Scientist: The target is a bacterial carrier domain-containing protein, possibly one domain of it: MKTAEALHQAVASALRGIAPEADIDSIDPAASLREQLDLDSFDFLNVLITLQETVGVDIPEADYGRVDSLNALVAYLMAA

The starting nanobody, numbered sequentially along its chain, is: QVQLQESGGGLVQPGSSLRLSCAASGFDLDDGIYAWVRQAPGKGPEWVSSILVPYNYKWYATSVKGRFSISRDNPSKTLYLQMNSLRPEDSAVYYCARADDDDPFEPYPYRGQGTQVTVSS

A model of the two together, with the target as the first chain:
Amino acid sequence: MKTAEALHQAVASALRGIAPEADIDSIDPAASLREQLDLDSFDFLNVLITLQETVGVDIPEADYGRVDSLNALVAYLMAA
Amino acid sequence: QVQLQESGGGLVQPGSSLRLSCAASGFDLDDGIYAWVRQAPGKGPEWVSSILVPYNYKWYATSVKGRFSISRDNPSKTLYLQMNSLRPEDSAVYYCARADDDDPFEPYPYRGQGTQVTVSS
């Protein structure tokens, strides 16, 4: 069952895997994940790979620039 | 076009509480992330808190966590920000906004006129 709430939880789980000490509930879900969590491109790529595996949705490399917030990423996964 | 109207601001002393309201007009609120953002003179916008509609998932900036509470009354389609233990650094114009899910670098293109909160002894 794919809901916005379930996808927010999946994204939060993937982010905790990369940034285990970050308080995901204290970031702006509409703003850049990379800036707020100080992620480099490798860390961000690993988050996206984890989500493709756990959610079963392919995120083409061409779309990486369009999914750089919790809100944008969840919207993308909902539409796939 | 989304039209949001903030109210509830005022001049208060440190340690006071205020409740801000934000109402939408012109349509029913859809599912999405709604936020309070504030802007002090000479500073850029600062995100304060968000809520995921229609669920009750909430986010708070570290600077306000434990003092502020965001909520939404579904029947009235009104967002609230309860601000407790106010400090002078909380002084700003407060805006409510709906997050744009297409642009994480300009996430709040739709916002109201704002309501002024001034905390001064």

Colleague: All structures and outcomes here are computed predictions, untested by experiment.

Scientist: Is the variant with P54R and F105Y a gain or a loss for binding?

Colleague: A predicted gain, so it becomes the running best. In the binder's CDR3, Phe105 rests against target Ser32. Tyrosine keeps that contact, adds a hydrogen bond to Ser32 and reaches target Glu35. Position 54 in CDR2 has no steady contact before or after. The added hydroxyl plausibly suits this polar patch, though neither substitution is tested alone.

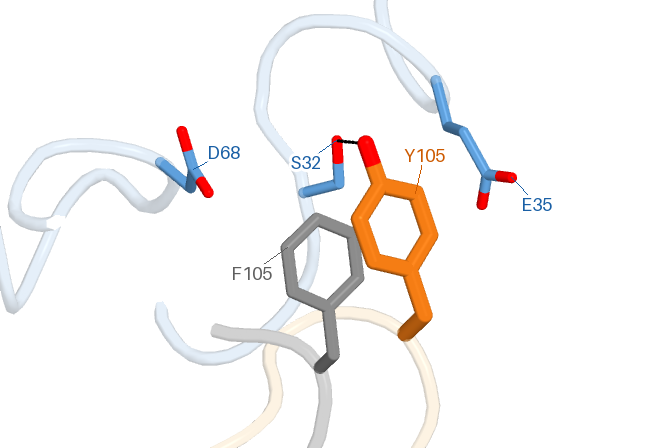
F105Y beside target Ser32, Glu35 and Asp68, with the old side chain gray, the new one orange and target residues blue. Throughout, dashed lines are the polar contacts of just the one model drawn; the text counts only contacts that most of the models share.

Scientist: Is L52T with P107W likely to strengthen binding?

Colleague: No, it is predicted to weaken it greatly. Leu52 only grazes target His8 and Asn71, while threonine meets Glu5 and His8. Pro107 lies against target Ala30 and Ala31, while tryptophan covers Pro29, Ala30 and Asn71. The binder shifts, perhaps to accommodate the larger ring, and its Ile33 and Ser50 both lose target Pro29.

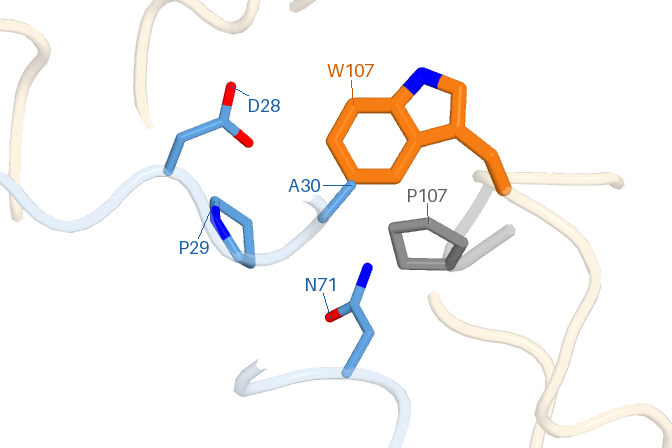
P107W near target Asp28, Pro29, Ala30 and Asn71, with the old binder laid onto the new pose.

Scientist: Do W59Y and P104T improve affinity for the target?

Colleague: Yes, predicted affinity improves, and both are carried forward. Tyr59 keeps tryptophan's contacts with target Asp25 and Pro29, gives up Leu70 and hydrogen-bonds to His8. Thr104 retains proline's backbone hydrogen bond to target Ser32 and turns a simple contact with Asp68 into a hydrogen bond. Each puts a hydroxyl near a polar partner, so either could be responsible.

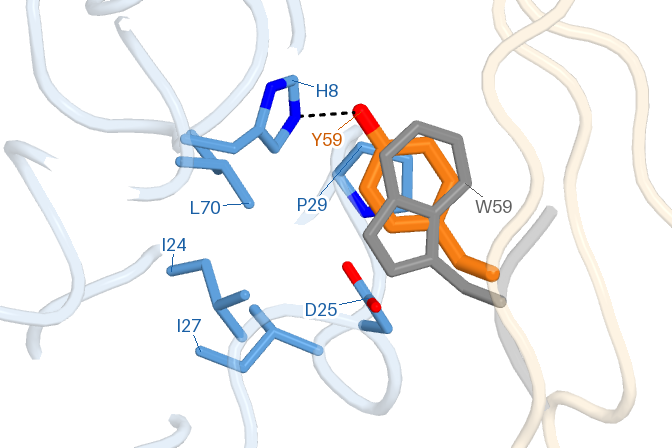
W59Y among target His8, Asp25, Pro29 and Leu70.

Scientist: Do Y59S and T104R do anything to binding at all?

Colleague: Yes, modelled binding weakens sharply, and the binder cannot be placed reliably. Serine removes the ring lying against target His8, Asp25 and Pro29, while arginine puts a long chain where threonine bonds to target Asp68. Either could disrupt the fit, but the new contacts are unknown.

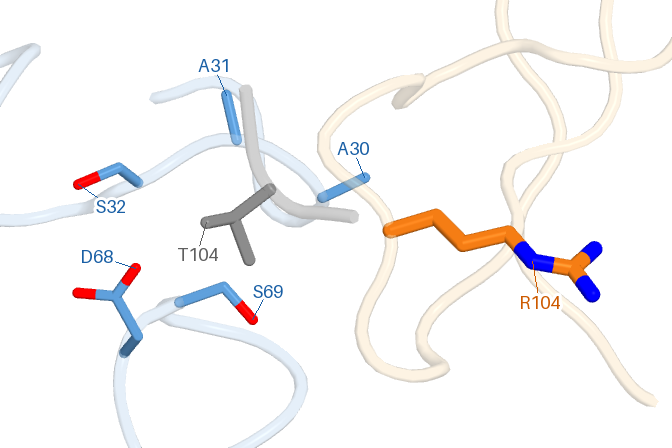
T104R near target Ala31, Ser32 and Asp68, with the variant laid onto the earlier pose.

Scientist: Is binding preserved, improved or reduced following Y55D and Y108H?

Colleague: Greatly reduced, in the prediction. Tyr55 touches target Ala4 and Met78, whereas aspartate keeps only Ala4 and brings a charge to a nonpolar patch. Tyr108 hydrogen-bonds to target Asp28 and touches Ala30, whereas histidine makes no lasting contact. Both CDR2 and CDR3 appear to loosen.

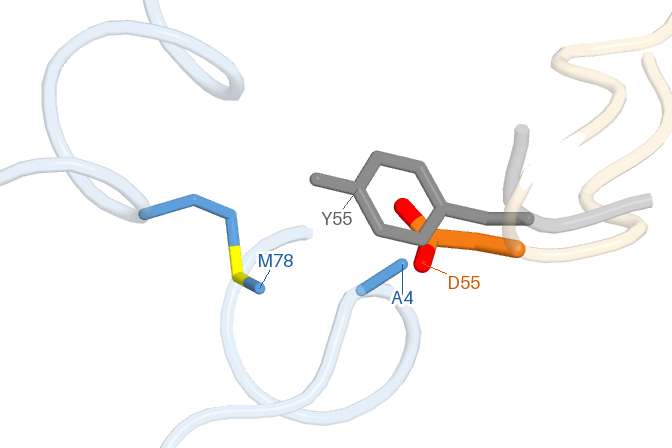
Y55D beside target Ala4 and Met78.

Scientist: Y57L with Y59W: good idea or bad idea for binding?

Colleague: Bad idea, as computed binding drops steeply. Tyr57 spans target Ala4, Glu5, His8 and Asp25, hydrogen-bonding to the last, but leucine reaches only His8. Restoring Trp59 regains target Leu70 at the cost of the His8 hydrogen bond. The extra nonpolar contact apparently cannot make up for these losses.

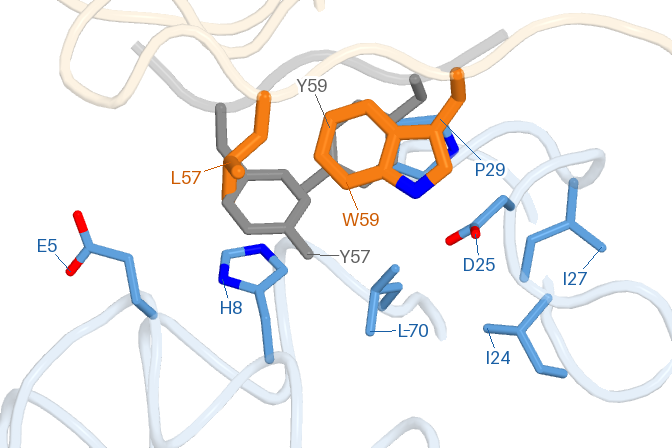
Y59W and Y57L near target His8, Asp25, Pro29 and Leu70.

Scientist: Would you call S50T with Y57Q a gain or a loss?

Colleague: A large predicted loss, with no dependable binding arrangement. Ser50 sits against target Pro29, where an added methyl group might crowd the fit. Glutamine can form hydrogen bonds but lacks the broad ring of Tyr57. Both explanations remain guesses without new contacts to inspect.

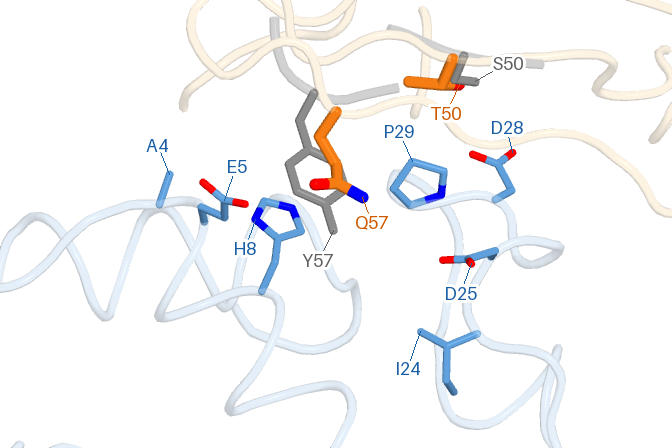
Y57Q and S50T with target Ala4, His8, Asp25 and Pro29.

Scientist: Are Y55L and D101H likely to tighten binding?

Colleague: No, expected binding is far weaker. Leu55 keeps target Ala4 but misses Met78, and the binder's Tyr57 loses target Ala4 and Asp25. Asp101 brushes target Asn71, while histidine finds no steady partner. One reading is that a change at position 55 can also unsettle its neighbor in CDR2.

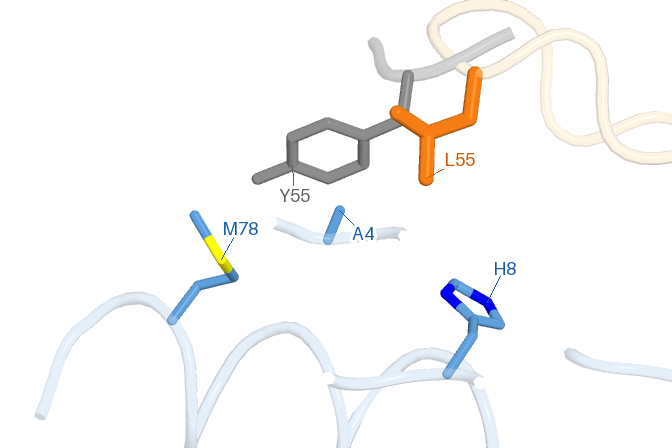
Y55L near target Ala4, His8 and Met78.

Scientist: Does affinity improve with Y57E and T104S?

Colleague: No, predicted affinity falls a long way. Ser104 preserves threonine's contacts, including the hydrogen bond to target Asp68. Glu57 merely skims target His8, losing tyrosine's hold on Ala4, Glu5 and Asp25. That makes position 57 the likelier cause, since a negative charge should be unwelcome near two acidic target residues.

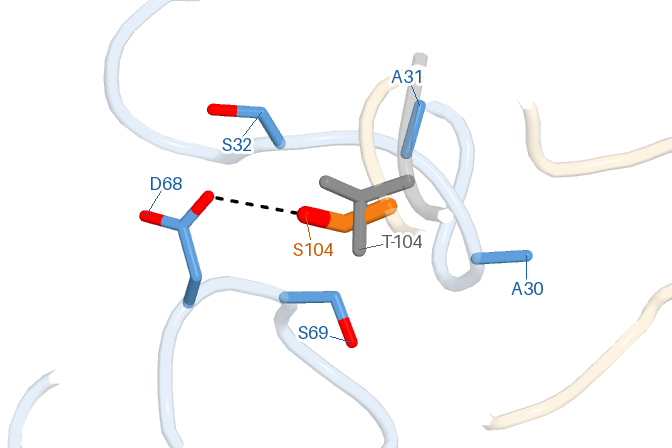
T104S beside target Ala31, Ser32 and Asp68.

Scientist: Do S50D and K58Y have any effect on binding?

Colleague: Yes, they weaken predicted binding severely, and the binder sits differently. Ser50 touches target Pro29, but Asp50 instead forms a salt bridge with target Arg34 and hydrogen bonds with Ser41. Position 58 trades a glancing contact with target Asp25 for one with Glu35. Attractive new bonds need not compensate for losing the original fit.

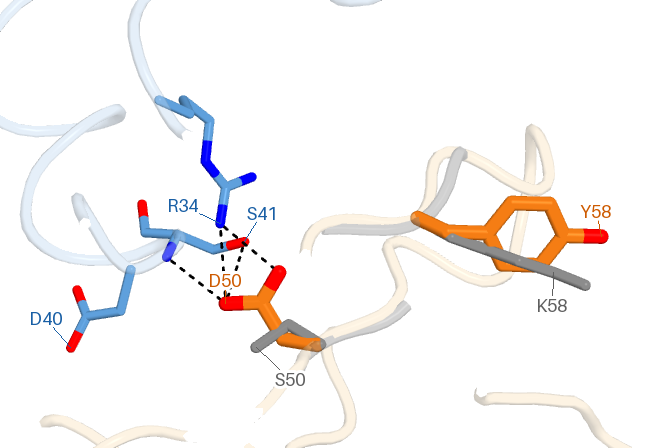
S50D and K58Y with target Arg34, Asp40 and Ser41, the old binder laid onto the new pose.

Scientist: After Y59T and Y108D, is binding preserved, improved or reduced?

Colleague: Predicted binding is heavily reduced, and the binder's placement becomes uncertain. The substitutions remove the tyrosines that hydrogen-bond to target His8 and Asp28. In the earlier arrangement, Asp108 would also face target Asp28, so charge repulsion may add to the loss of both rings.

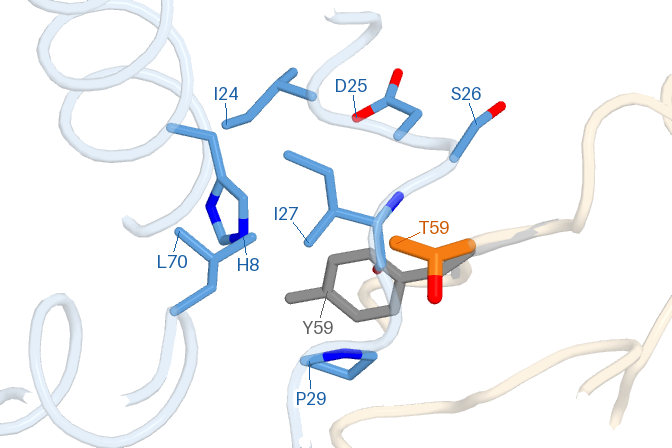
Y59T near target His8, Asp25 and Pro29, with the variant laid onto the earlier pose.

Scientist: Y55L plus Y59F: good or bad for binding?

Colleague: Bad, as modelled binding drops. Leu55 again misses target Met78. Phe59 keeps target Asp25 and Pro29 and gains Leu70, but without the hydroxyl it loses His8. The binder's Tyr57 also lets go of target Ala4 and Asp25, as in the earlier Y55L variant, so the missing hydroxyl cannot take all the blame.

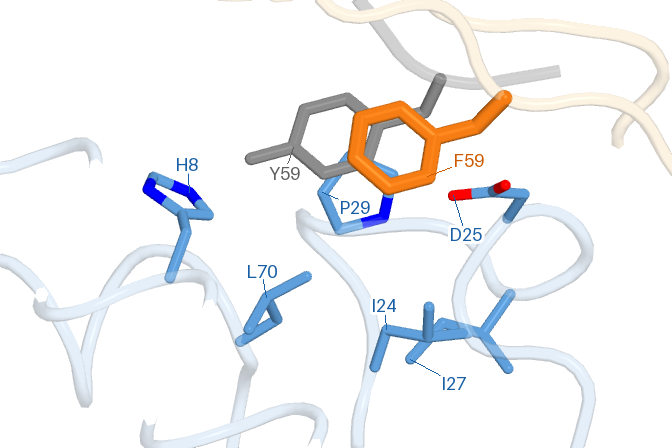
Y59F among target His8, Asp25, Pro29 and Leu70.

Scientist: Does the variant with R54K and Y57L come out as a gain or a loss?

Colleague: A predicted loss. Neither arginine nor lysine at position 54 engages the target steadily. Leu57 only brushes target Glu5 and His8, giving up tyrosine's contact with Ala4 and its hydrogen bond to Asp25. The shorter, nonpolar side chain seems unable to bridge the target's helix and loop.

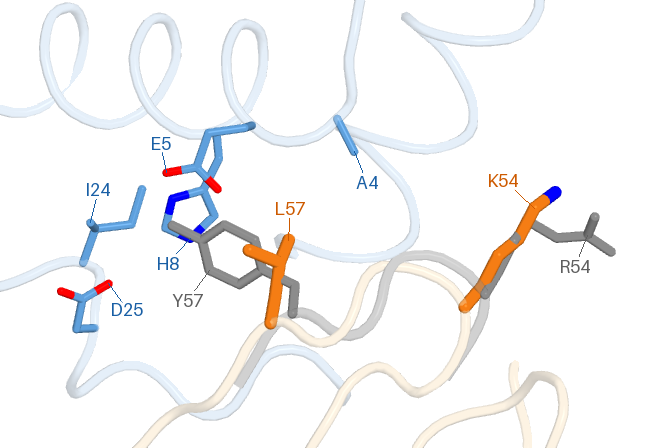
Y57L and R54K with target Ala4, Glu5, His8 and Asp25.

Scientist: Is I33L with D101I likely to strengthen binding?

Colleague: Yes, predicted binding strengthens, making this the running best. In CDR1, Leu33 keeps isoleucine's contacts with target Pro29, Ala30 and Asn71. Where Asp101 hardly reaches target Asn71, isoleucine settles against Asn71 and Ala72. A nonpolar side chain may suit that helix surface better, although the two substitutions are not separated. The gain comes despite Thr104 losing its backbone hydrogen bond to target Ser32.

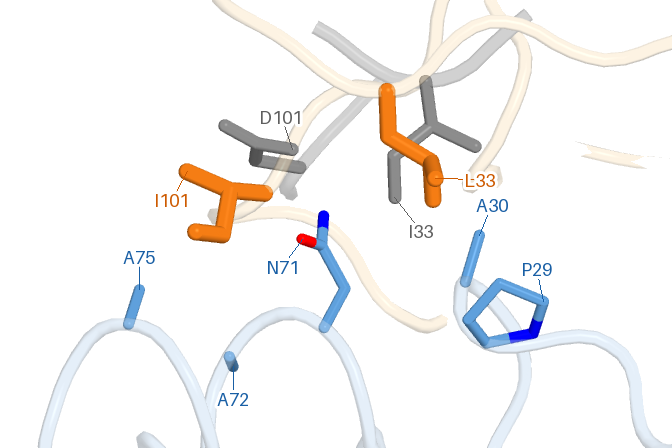
I33L and D101I near target Pro29, Ala30, Asn71 and Ala72.

Scientist: Do L52K and Y108T raise the binder's affinity?

Colleague: No, computed affinity drops sharply, and no trustworthy pose emerges. Leu52 lies just within reach of target Asn71, and lysine would add length and charge there. Threonine is probably too short to replace Tyr108 against target Asp28 and Ala30. Which matters more is unresolved.

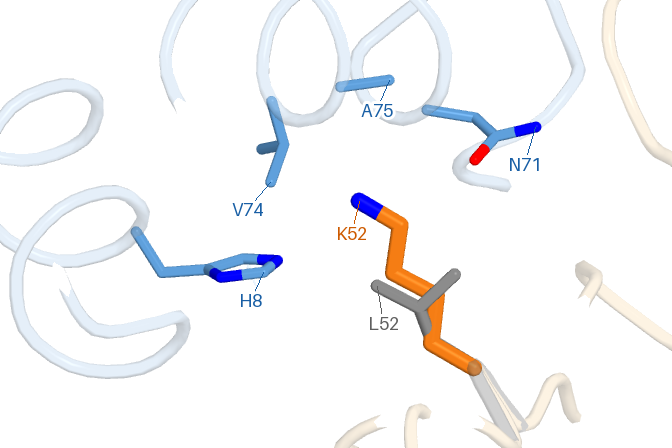
L52K near target His8, Asn71, Val74 and Ala75, with the variant laid onto the earlier pose.

Scientist: Does binding change at all with S50G and A99L?

Colleague: Yes, it is predicted to be much weaker. Gly50 loses serine's contact with target Pro29. Ala99 only grazes target Ala30 and Asn71, while leucine presses against Ala30. Meanwhile the binder's Pro107 loses target Ala30, and its Ile101 loses target Asn71 and Ala72, suggesting that the added bulk displaces CDR3 neighbors.

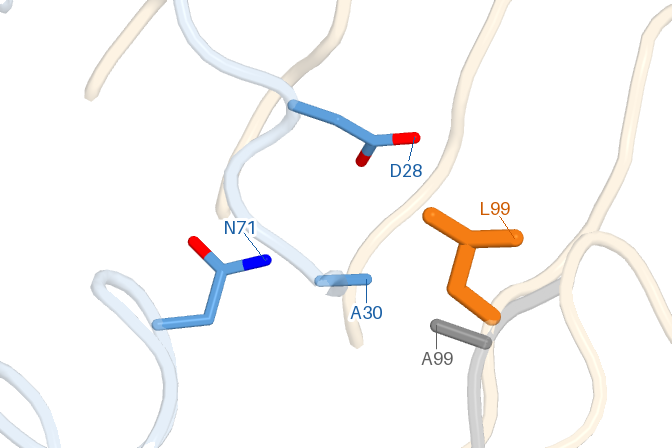
A99L beside target Asp28, Ala30 and Asn71.

Scientist: Do L33Y and Y57L leave binding preserved, improved or reduced?

Colleague: Much reduced, by prediction. Tyr33 keeps target Asn71 but loses leucine's contacts with Pro29 and Ala30, perhaps because the ring fits poorly. Leu57 retains only a faint touch on target Ala4, losing His8 and Asp25. The binder's unchanged Tyr59 also loses its hydrogen bond to target His8.

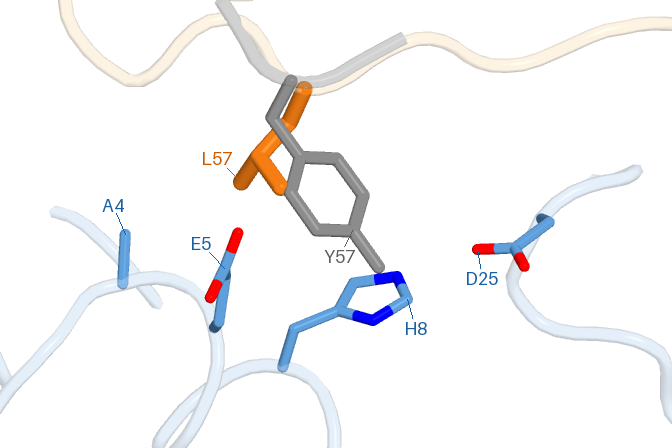
Y57L near target Ala4, Glu5, His8 and Asp25.

Scientist: Y57L and Y59W on the current running best: good idea or bad?

Colleague: Bad, with another large drop in predicted binding. Leu57 skims target Ala4 and Glu5 and cannot bond to Asp25. Trp59 again gains target Leu70 while losing the hydrogen bond to His8. Having Leu33 and Ile101 in the binder does not rescue this pair.

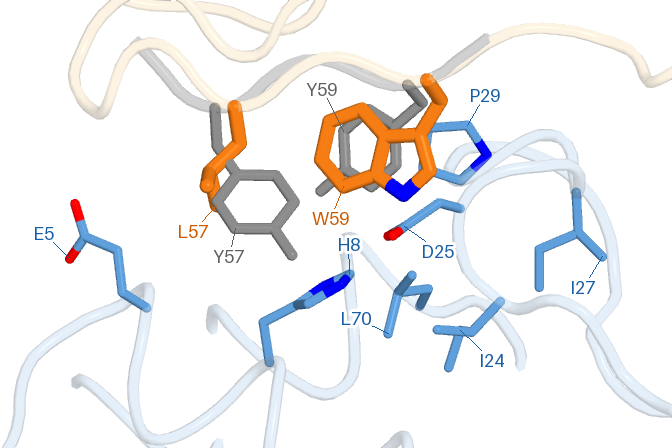
Y59W and Y57L with target Glu5, His8, Asp25 and Leu70.

Scientist: Does Y57M with T104M improve affinity?

Colleague: No, expected affinity is far lower. Met57 keeps target His8 but loses Ala4 and the hydrogen bond to Asp25. Met104 adds target Ala31 and Ser32 to threonine's contacts with Asp68 and Ser69. That wider reach apparently does not offset the loss of Tyr57.

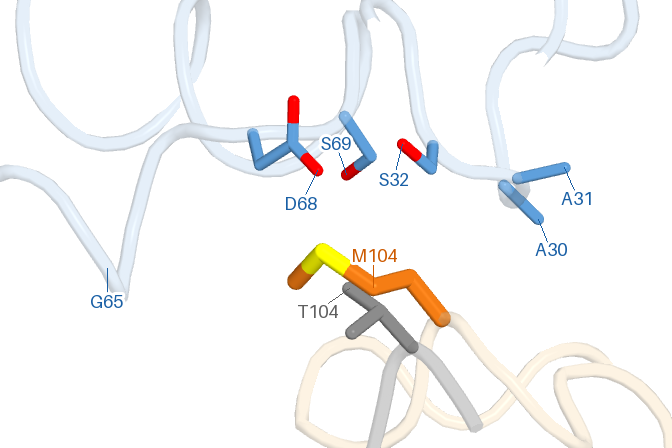
T104M beside target Ala31, Ser32, Asp68 and Ser69.

Scientist: Which design is best overall?

Colleague: The one carrying I33L, P54R, W59Y, D101I, P104T and F105Y. It is predicted to bind far better than the start, with a confidently modelled interface. Its sequence is: QVQLQESGGGLVQPGSSLRLSCAASGFDLDDGLYAWVRQAPGKGPEWVSSILVRYNYKYYATSVKGRFSISRDNPSKTLYLQMNSLRPEDSAVYYCARADIDDTYEPYPYRGQGTQVTVSS

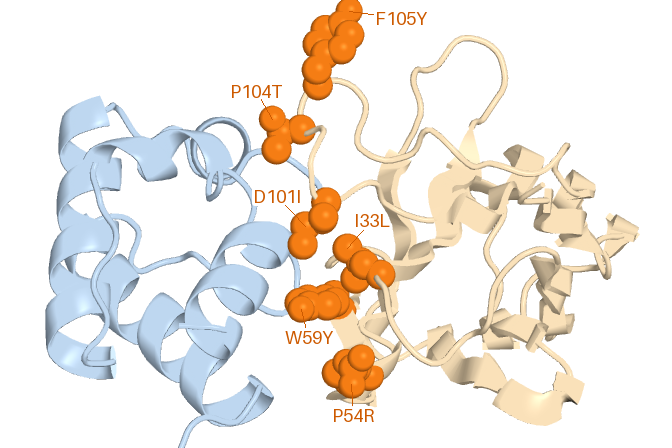
The final complex, with the target pale blue, the binder pale orange and side chains that differ from the start as orange spheres.

Scientist: What does this target want from a binder?

Colleague: The predictions favor covering the target loop from Asp23 to Ala30 and the helices beside it. The binder's framework supplies Trp47 along target Ser26 to Pro29, backbone hydrogen bonds from Tyr60 to target Asp25 and Ser26, and a salt bridge from Lys65 to target Asp23.

Tyrosines at binder positions 57, 59 and 108 combine broad contact with hydrogen bonds to target Asp25, His8 and Asp28, respectively, while Tyr55 reaches target Ala4 and Met78. Around them, the favored binder has aliphatic side chains at 33 and 101, and compact ones at 50, 99, 104 and 107. Its Arg54 and Tyr105 make no steady contact in the final model, so their value is uncertain.

The predictions argue against replacing the interface tyrosines, placing negative charges near the target's acidic residues, or adding bulk at binder positions 99 and 107. Because the substitutions come in pairs, each single-position preference remains an inference.